# Substitutions in a minibinder against a DZANK-type domain-containing protein

The target is a DZANK-type domain-containing protein from Deinococci.

Target sequence: MNHDLNWRGAANRREQDFSPLTYRLCPRCLRAVPGHSPEHYCVNDGTKLLSACPVCQAAILSPYALFCAGCGHPFSAAP

Starting binder sequence: GPGMSPEEIRRELERIAADPNITVQEFKRAFLRLIKESGIKSPKLLIELNEFKERLAEAVDERRRAAAAQ

Computed backbone of the complex, before any changes:
């Protein structure tokens, strides 16, 4: 494991085995819901929720994620 | 302000997470602001800070769930 794309390893390690748990994440207000939720648009602001990284399509495996575990892409604009 | 060290960022994150009224979303935004303002570019340091943030965010989340169950 020689990648230093550190975000990827840290954010996903606990759930990579057999976890069915993925999340959808509002890129605007950072609200997260379980991936099986019927919510596809953020109830706070109407933004379409991300179900995967828009760059590399890696699943979102933490409800607290701020960066893609696969490629490091930030899910949110600046604060 | 001048860039914060990783240790200063950890302490500030702990103070922010200790606010009993903070939401998970507010804590996540505070983390992004602190990282941006710090100017830290080291991937190793950013991983360590992100792992620390994950633990604090989980603690904030659990505290809020416990409060809602009262």
């Amino acid at each position: 494991m020689n990648h230093d794309l550190n975000w990827r390893g840290a954010a996903n390690r606990r759930e990579q085995d057999f976890s069915p748990l993925t999340y959808r994440l509002c890129p605007r207000c950072l609200r997260a819901v379980p991936g099986h939720s019927p919510e596809h648009y953020c109830v706070n602001d109407g933004t379409k929720l991300l179900s995967a990284c828009p760059v590399c399509q890696a699943a979102i495996l933490s409800p607290y994620a701020l960066f893609c575990a696969g490629c490091g892409h930030p899910f949110s604009a600046a604060p | 302000g001048p860039g914060m060290s990783p240790e200063e960022i950890r302490r500030e994150l702990e103070r922010i997470a200790a606010d009993p009224n903070i939401t998970v979303q507010e804590f996540k935004r505070a983390f992004l602001r602190l990282i941006k303002e710090s100017g830290i570019k080291s991937p190793k340091l950013l991983i360590e800070l992100n792992e620390f943030k994950e633990r604090l965010a989980e603690a904030v989340d659990e505290r809020r769930r416990a409060a809602a169950a009262q």

Every structure and every effect on binding described here is predicted by computation, not measured.

## Design 1: Arg29Ile and Glu54Tyr

Q: What do Arg29Ile and Glu54Tyr do to the starting binder?

A: Predicted affinity is far lower, and neither is kept. In the starting binder, Arg29 on helix 2 hydrogen-bonds to the backbone of target Cys29, while Glu54 on helix 3 hydrogen-bonds to target Ser62 and lies against target Tyr64. The variant has no reliable bound structure. Losing these polar contacts may be the cause, but the two substitutions cannot be judged separately.

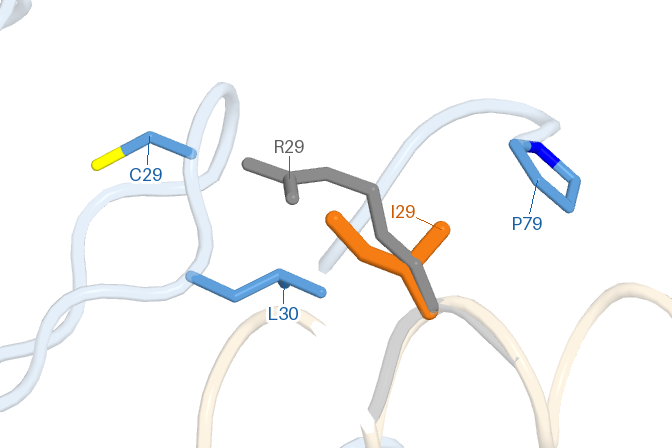
Arg29Ile overlaid on the earlier design's pose near target Cys29, Leu30 and Pro79, with the old side chain gray, the new one orange and target residues blue. In every panel, a dashed line is a polar contact in that particular model; a bond that most other predictions lack is treated as absent in the text.

## Design 2: Arg29His and Glu58Trp

Q: How does the binder fare with Arg29His and Glu58Trp?

A: It has lower predicted affinity, so the starting design stays. Glu58, on helix 3, originally rests against target Tyr64. Histidine may be too short to reach the backbone of target Cys29, and tryptophan may crowd the tyrosine, but the variant's placement is too uncertain to check either idea.

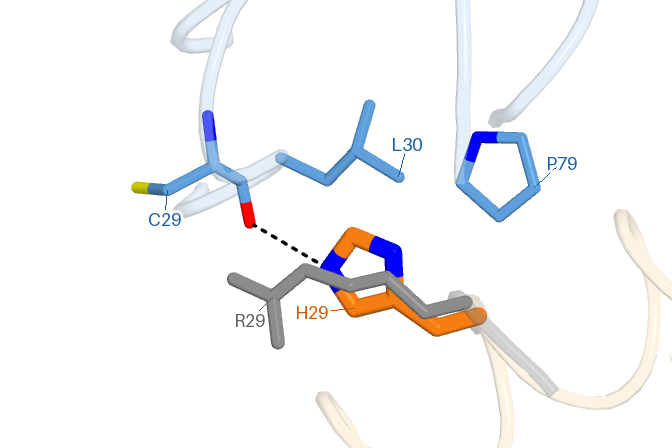
Arg29His with target Cys29, Leu30 and Pro79.

## Design 3: Asp61Arg

Q: What follows when Asp61Arg reverses a charge on helix 3?

A: The result is much lower predicted affinity, and Asp61 is retained. This aspartate both touches target Tyr64 and hydrogen-bonds to it, whereas the arginine variant cannot be placed reliably. A short carboxylate is a good acceptor for a tyrosine hydroxyl, a role that the long, hydrogen-donating arginine probably cannot fill.

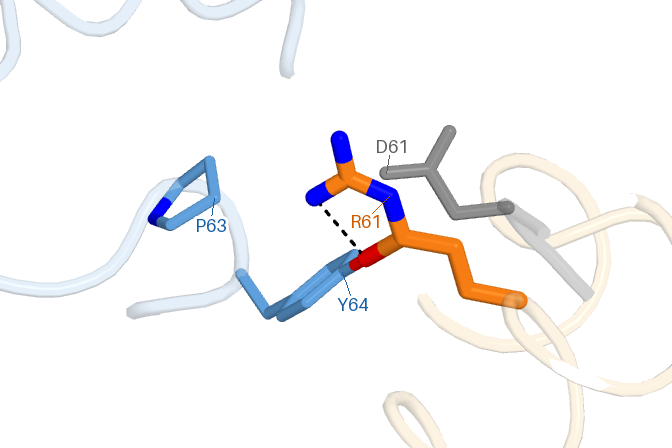
Asp61Arg with target Pro63 and Tyr64.

## Design 4: Phe31Asn and Ile47Arg

Q: Phe31Asn and Ile47Arg make two hydrophobic positions polar. What is the effect?

A: Predicted affinity falls far below that of the best design so far, and both are dropped. Phe31 on helix 2 sits against target Leu66, while Ile47 on helix 3 has no persistent target contact at this stage. No dependable pose emerges for the variant. Removing nonpolar cover from the leucine is a plausible cost, although the arginine may contribute too.

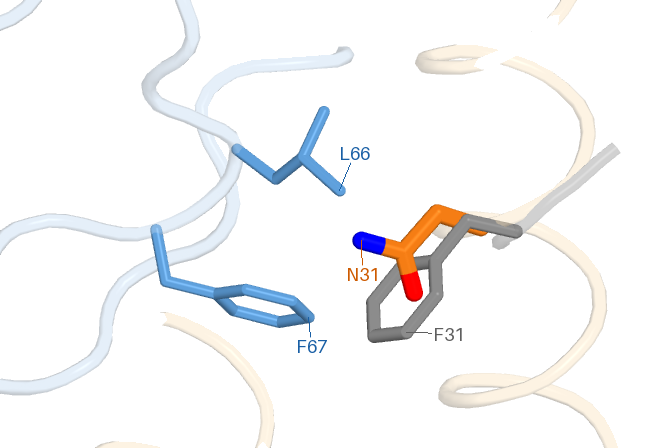
Phe31Asn with target Leu66 and Phe67.

## Design 5: Glu58Lys

Q: What follows when Glu58Lys reverses a different charge on helix 3?

A: Predicted affinity is higher, and this becomes the best design so far. Lysine lies against target Tyr64 just as glutamate does, so the contacts do not explain the gain. Its longer hydrocarbon stem may suit the ring, or its positive charge may ease repulsion near the binder's Glu54 and Asp61.

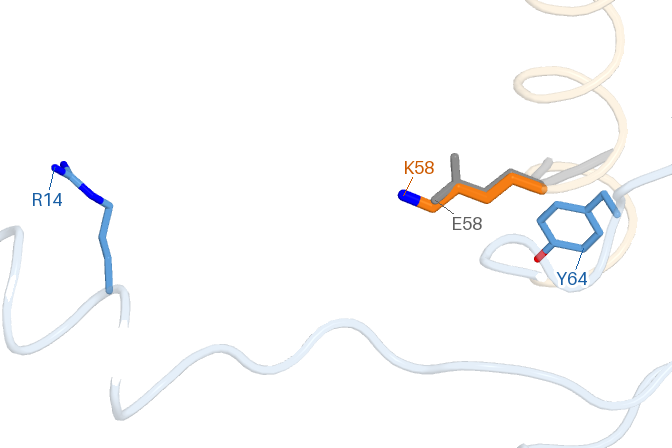
Glu58Lys with target Arg14 and Tyr64.

## Design 6: Glu54Met

Q: With Lys58 carried forward, what does Glu54Met do?

A: It gives far lower predicted affinity and is not kept. Glu54 hydrogen-bonds to target Ser62 and touches target Tyr64; with methionine, the binding arrangement is unresolved. Methionine has similar reach but no carboxylate, which suggests that length alone is not enough beside this target loop.

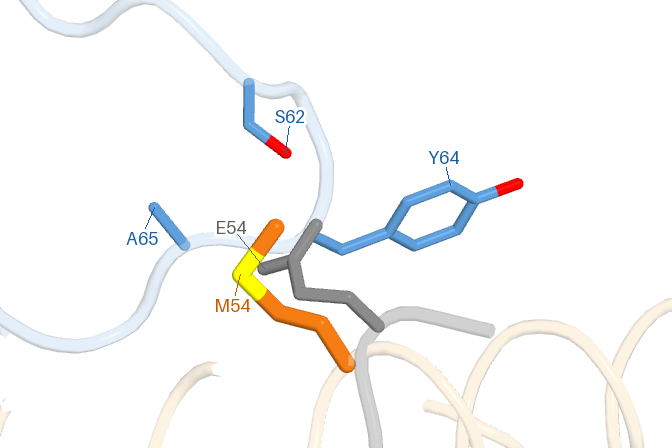
Glu54Met with target Ser62, Tyr64 and Ala65.

## Design 7: Glu54Phe

Q: How does an aromatic ring at the same position, Glu54Phe, compare with the best design so far?

A: Predicted affinity is again much lower, so Glu54 stays. Phenylalanine could in principle stack on target Tyr64, but no trustworthy pose supports this. The ring cannot reproduce the hydrogen bond to target Ser62 and may also fit the space less well than flexible glutamate.

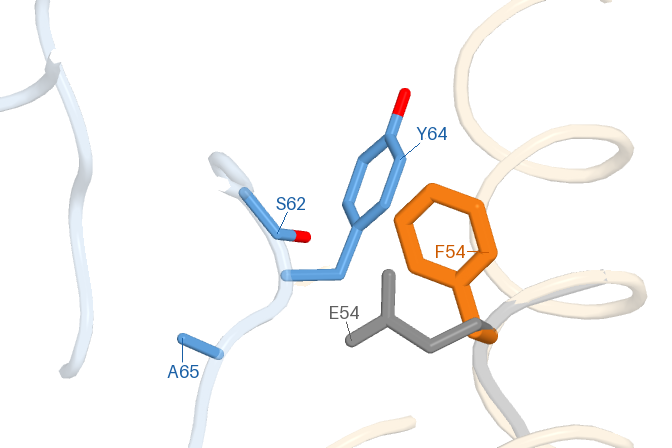
Glu54Phe overlaid on the earlier design's pose, with target Ser62, Tyr64 and Ala65.

## Design 8: Phe31Val

Q: Phe31Val puts a smaller hydrophobic side chain on helix 2. What happens?

A: Predicted affinity is lower, and Phe31 remains. Valine still touches target Leu66, and binder Ile35 gains contact with target Phe67. However, binder Gln25, Leu32 and Arg33 lose their contacts with target Arg31, Leu66 and Pro79, respectively. The large ring seems to help set how the whole helix meets the target.

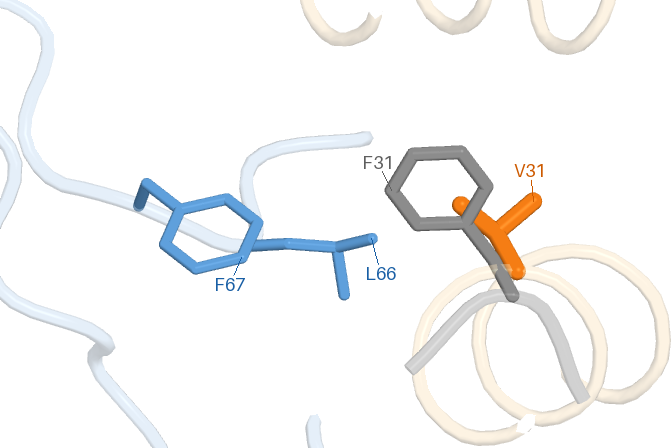
Phe31Val with target Leu66 and Phe67.

## Design 9: Gln25Tyr

Q: What is the effect of Gln25Tyr, near the start of helix 2?

A: This design has far lower predicted affinity and is set aside. Gln25 rests against Arg31 on a target strand, but the tyrosine's contacts are unknown because the variant has no convincing bound position. A bulky, rigid ring may not fit where the slimmer amide does.

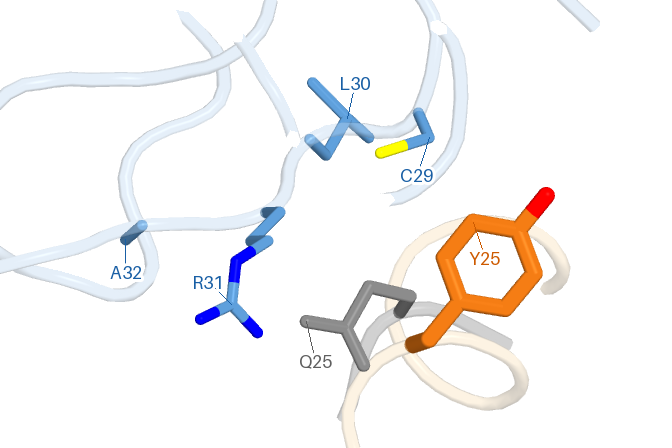
Gln25Tyr with target Cys29, Leu30, Arg31 and Ala32.

## Design 10: Glu54Met and Lys58Glu

Q: What happens when Glu54Met is paired with the reversion Lys58Glu?

A: Predicted affinity comes out far lower, and neither is adopted. Both original residues touch target Tyr64, and Glu54 also hydrogen-bonds to target Ser62; the new contacts cannot be assigned. Met54 fares poorly with either lysine or glutamate at position 58, so an acid one turn away apparently cannot stand in for Glu54.

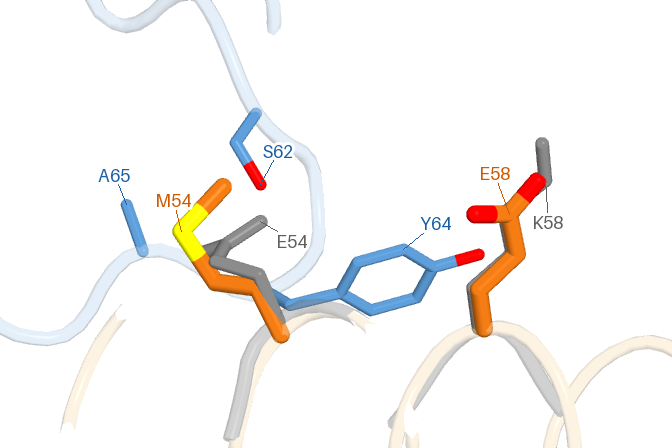
Glu54Met and Lys58Glu overlaid on the earlier design's pose, with target Ser62, Tyr64 and Ala65.

## Design 11: Lys36Glu and Lys53Met

Q: How does the binder respond to Lys36Glu on helix 2 and Lys53Met on helix 3?

A: Predicted affinity is far higher, and both join Lys58 in the best design so far. Lys53 hydrogen-bonds to the backbone of target Tyr64 and touches target Leu66. Methionine gives up that bond but keeps the leucine contact. Position 36 has no lasting target contact before or after.

Elsewhere, binder Phe31 and Ile35 gain contact with target Phe67. Binder Gln25 trades its contact with target Arg31 for a hydrogen bond to the backbone of target Cys29, and binder Arg29 and Arg33 leave target Pro79. An uncharged methionine may let the binder settle better around the hydrophobic Leu66 and Phe67 of the target. Glu36 could also help through charge, so the credit belongs to the pair.

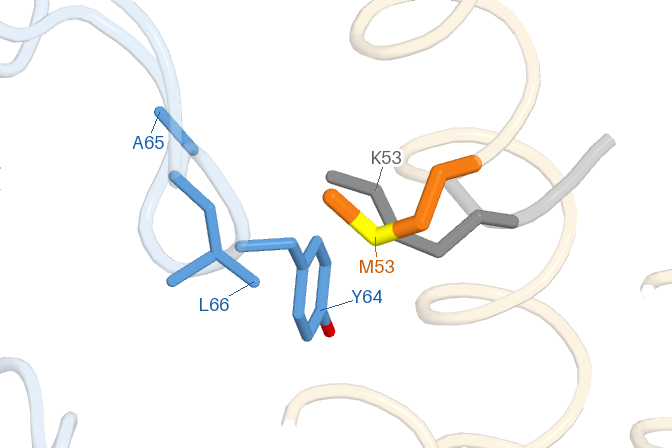
Lys53Met with target Tyr64, Ala65 and Leu66.

## Design 12: Leu32Phe

Q: What does enlarging a helix 2 side chain with Leu32Phe do?

A: It makes predicted affinity much lower, so Leu32 is kept. Leucine touches target Leu30, Leu66, Phe67 and Ser76. Phenylalanine loses Leu30 while keeping the others. The branched leucine probably fits between the target's strand and loop better than a flat ring can.

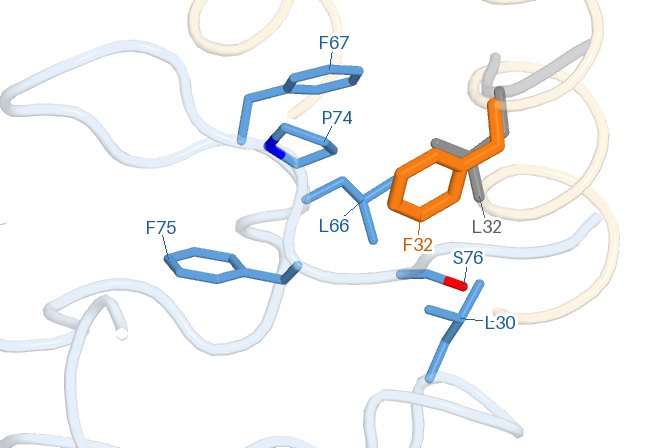
Leu32Phe with target Leu30, Leu66, Phe67, Pro74, Phe75 and Ser76.

## Design 13: Lys28Trp

Q: How does Lys28Trp on helix 2 fare?

A: Far lower predicted affinity leaves Lys28 in place. Lysine hydrogen-bonds to the backbones of target Leu30 and Pro63 while lying along target Leu30, Tyr64 and Leu66. Tryptophan keeps that packing but bonds instead to the backbone of target Tyr64, and binder Val24 loses contact with that tyrosine. Lysine's amino group appears to bridge strand and loop in a way that the indole cannot.

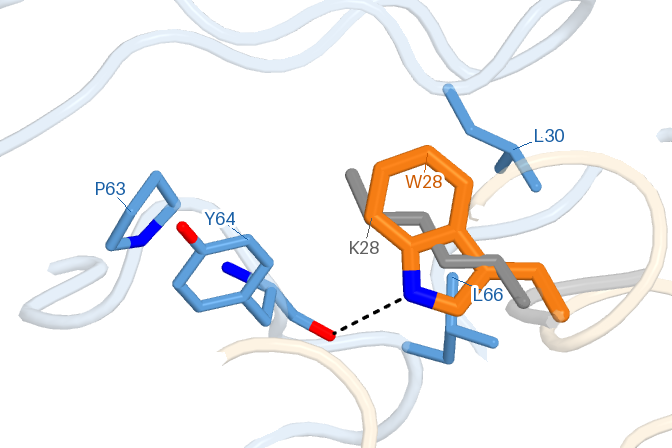
Lys28Trp with target Leu30, Pro63, Tyr64 and Leu66.

## Design 14: Val24Thr and Lys58Glu

Q: What comes of combining Val24Thr on helix 2 with Lys58Glu?

A: Predicted affinity is about unchanged, and the best design so far stays as it is. Both positions touch target Tyr64 before and after, and threonine closely resembles valine in shape. The earlier advantage of Lys58 may matter less in this background, or the two substitutions may offset each other.

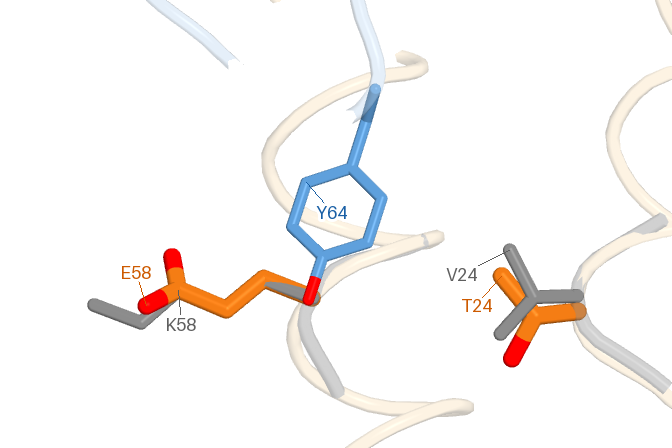
Val24Thr and Lys58Glu with target Tyr64.

## Design 15: Gln25Glu and Phe31Val

Q: What do Gln25Glu and Phe31Val do together?

A: The pair gives much lower predicted affinity and is discarded. Gln25 hydrogen-bonds to the backbone of target Cys29, whereas glutamate only grazes target Cys29, Leu30 and Arg31, perhaps because it lacks the amide's donor group. Val31 keeps target Leu66 but loses target Phe67. Binder Met53 picks up that phenylalanine, while binder Val24 loses target Tyr64. Phe31Val alone is unfavorable in an earlier background, but its share here is unknown.

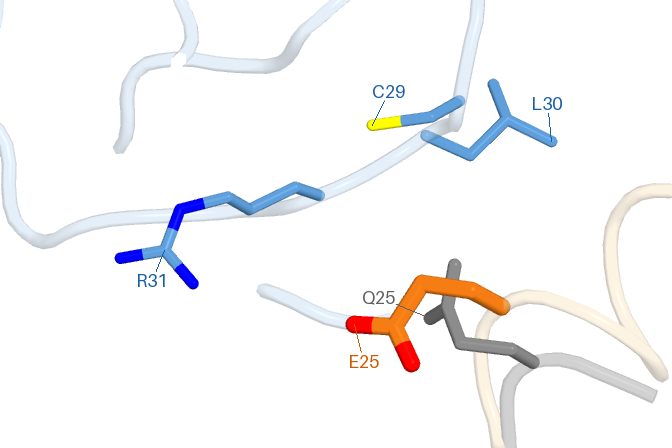
Gln25Glu with target Cys29, Leu30 and Arg31.

## Design 16: Glu54Asp and Ala57Gly

Q: Glu54Asp and Ala57Gly shorten two side chains on helix 3. What is the result?

A: Predicted affinity is far lower, so neither is carried forward. In the best design so far, Glu54 lies against target Tyr64 and Ala65. Aspartate exchanges these contacts for a hydrogen bond to target Ser62, and glycine hardly reaches the tyrosine that Ala57 touches. Binder Asn50 gains target Ala65, and binder Met53 shifts from target Leu66 to Tyr64. The hydrogen bond apparently cannot make up for the lost packing, and glycine may also loosen the helix.

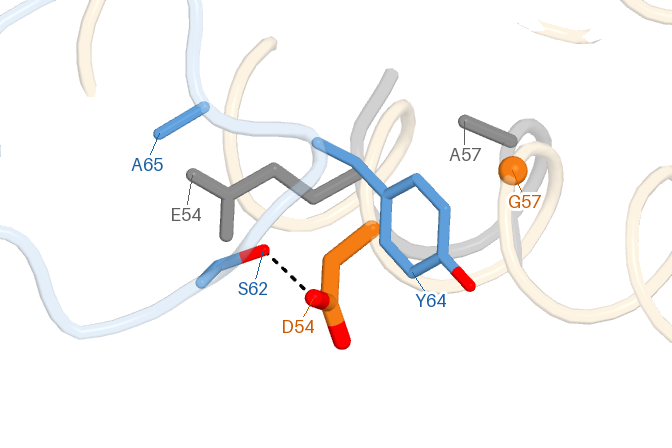
Glu54Asp and Ala57Gly with target Ser62, Tyr64 and Ala65.

## Lys36Glu, Lys53Met and Glu58Lys together

Design 11 is the best overall, with far higher predicted affinity than the starting binder and a confidently modelled interface.

Final binder sequence: GPGMSPEEIRRELERIAADPNITVQEFKRAFLRLIEESGIKSPKLLIELNEFMERLAKAVDERRRAAAAQ

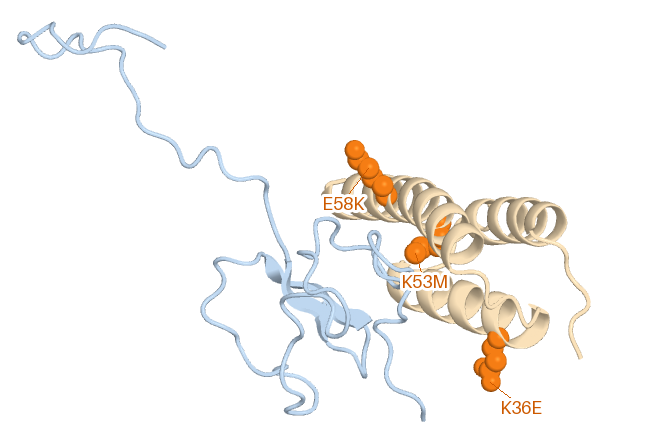
The final complex, with the target pale blue, the binder pale orange and the side chains from Lys36Glu, Lys53Met and Glu58Lys as orange spheres.

## What this target wants from a binder

The predictions favor hydrophobic cover for target Leu66 and Phe67. On the binder, that means a large ring at position 31, leucine at 32 that also reaches target Leu30, and methionine at 53, tested only together with Glu36. Binder Ile35, Leu46 and Asn50 also meet target Phe67, with Asn50 hydrogen-bonding to the loop backbone, though these positions are not varied.

Around target Tyr64, the favored binder residues are Glu54, Ala57 and the hydrogen-bonding Asp61, while positions 24 and 58 appear more tolerant. The target's exposed backbone is served by hydrogen-bond donors, the binder's Gln25 and Lys28.

The predictions argue against aromatic replacements at binder positions 25, 28, 32 and 54, methionine at 54, a smaller side chain at 31 and arginine at 61. Replacing binder Arg29, Ile47 or Ala57 also looks unfavorable, but that evidence comes only from paired substitutions.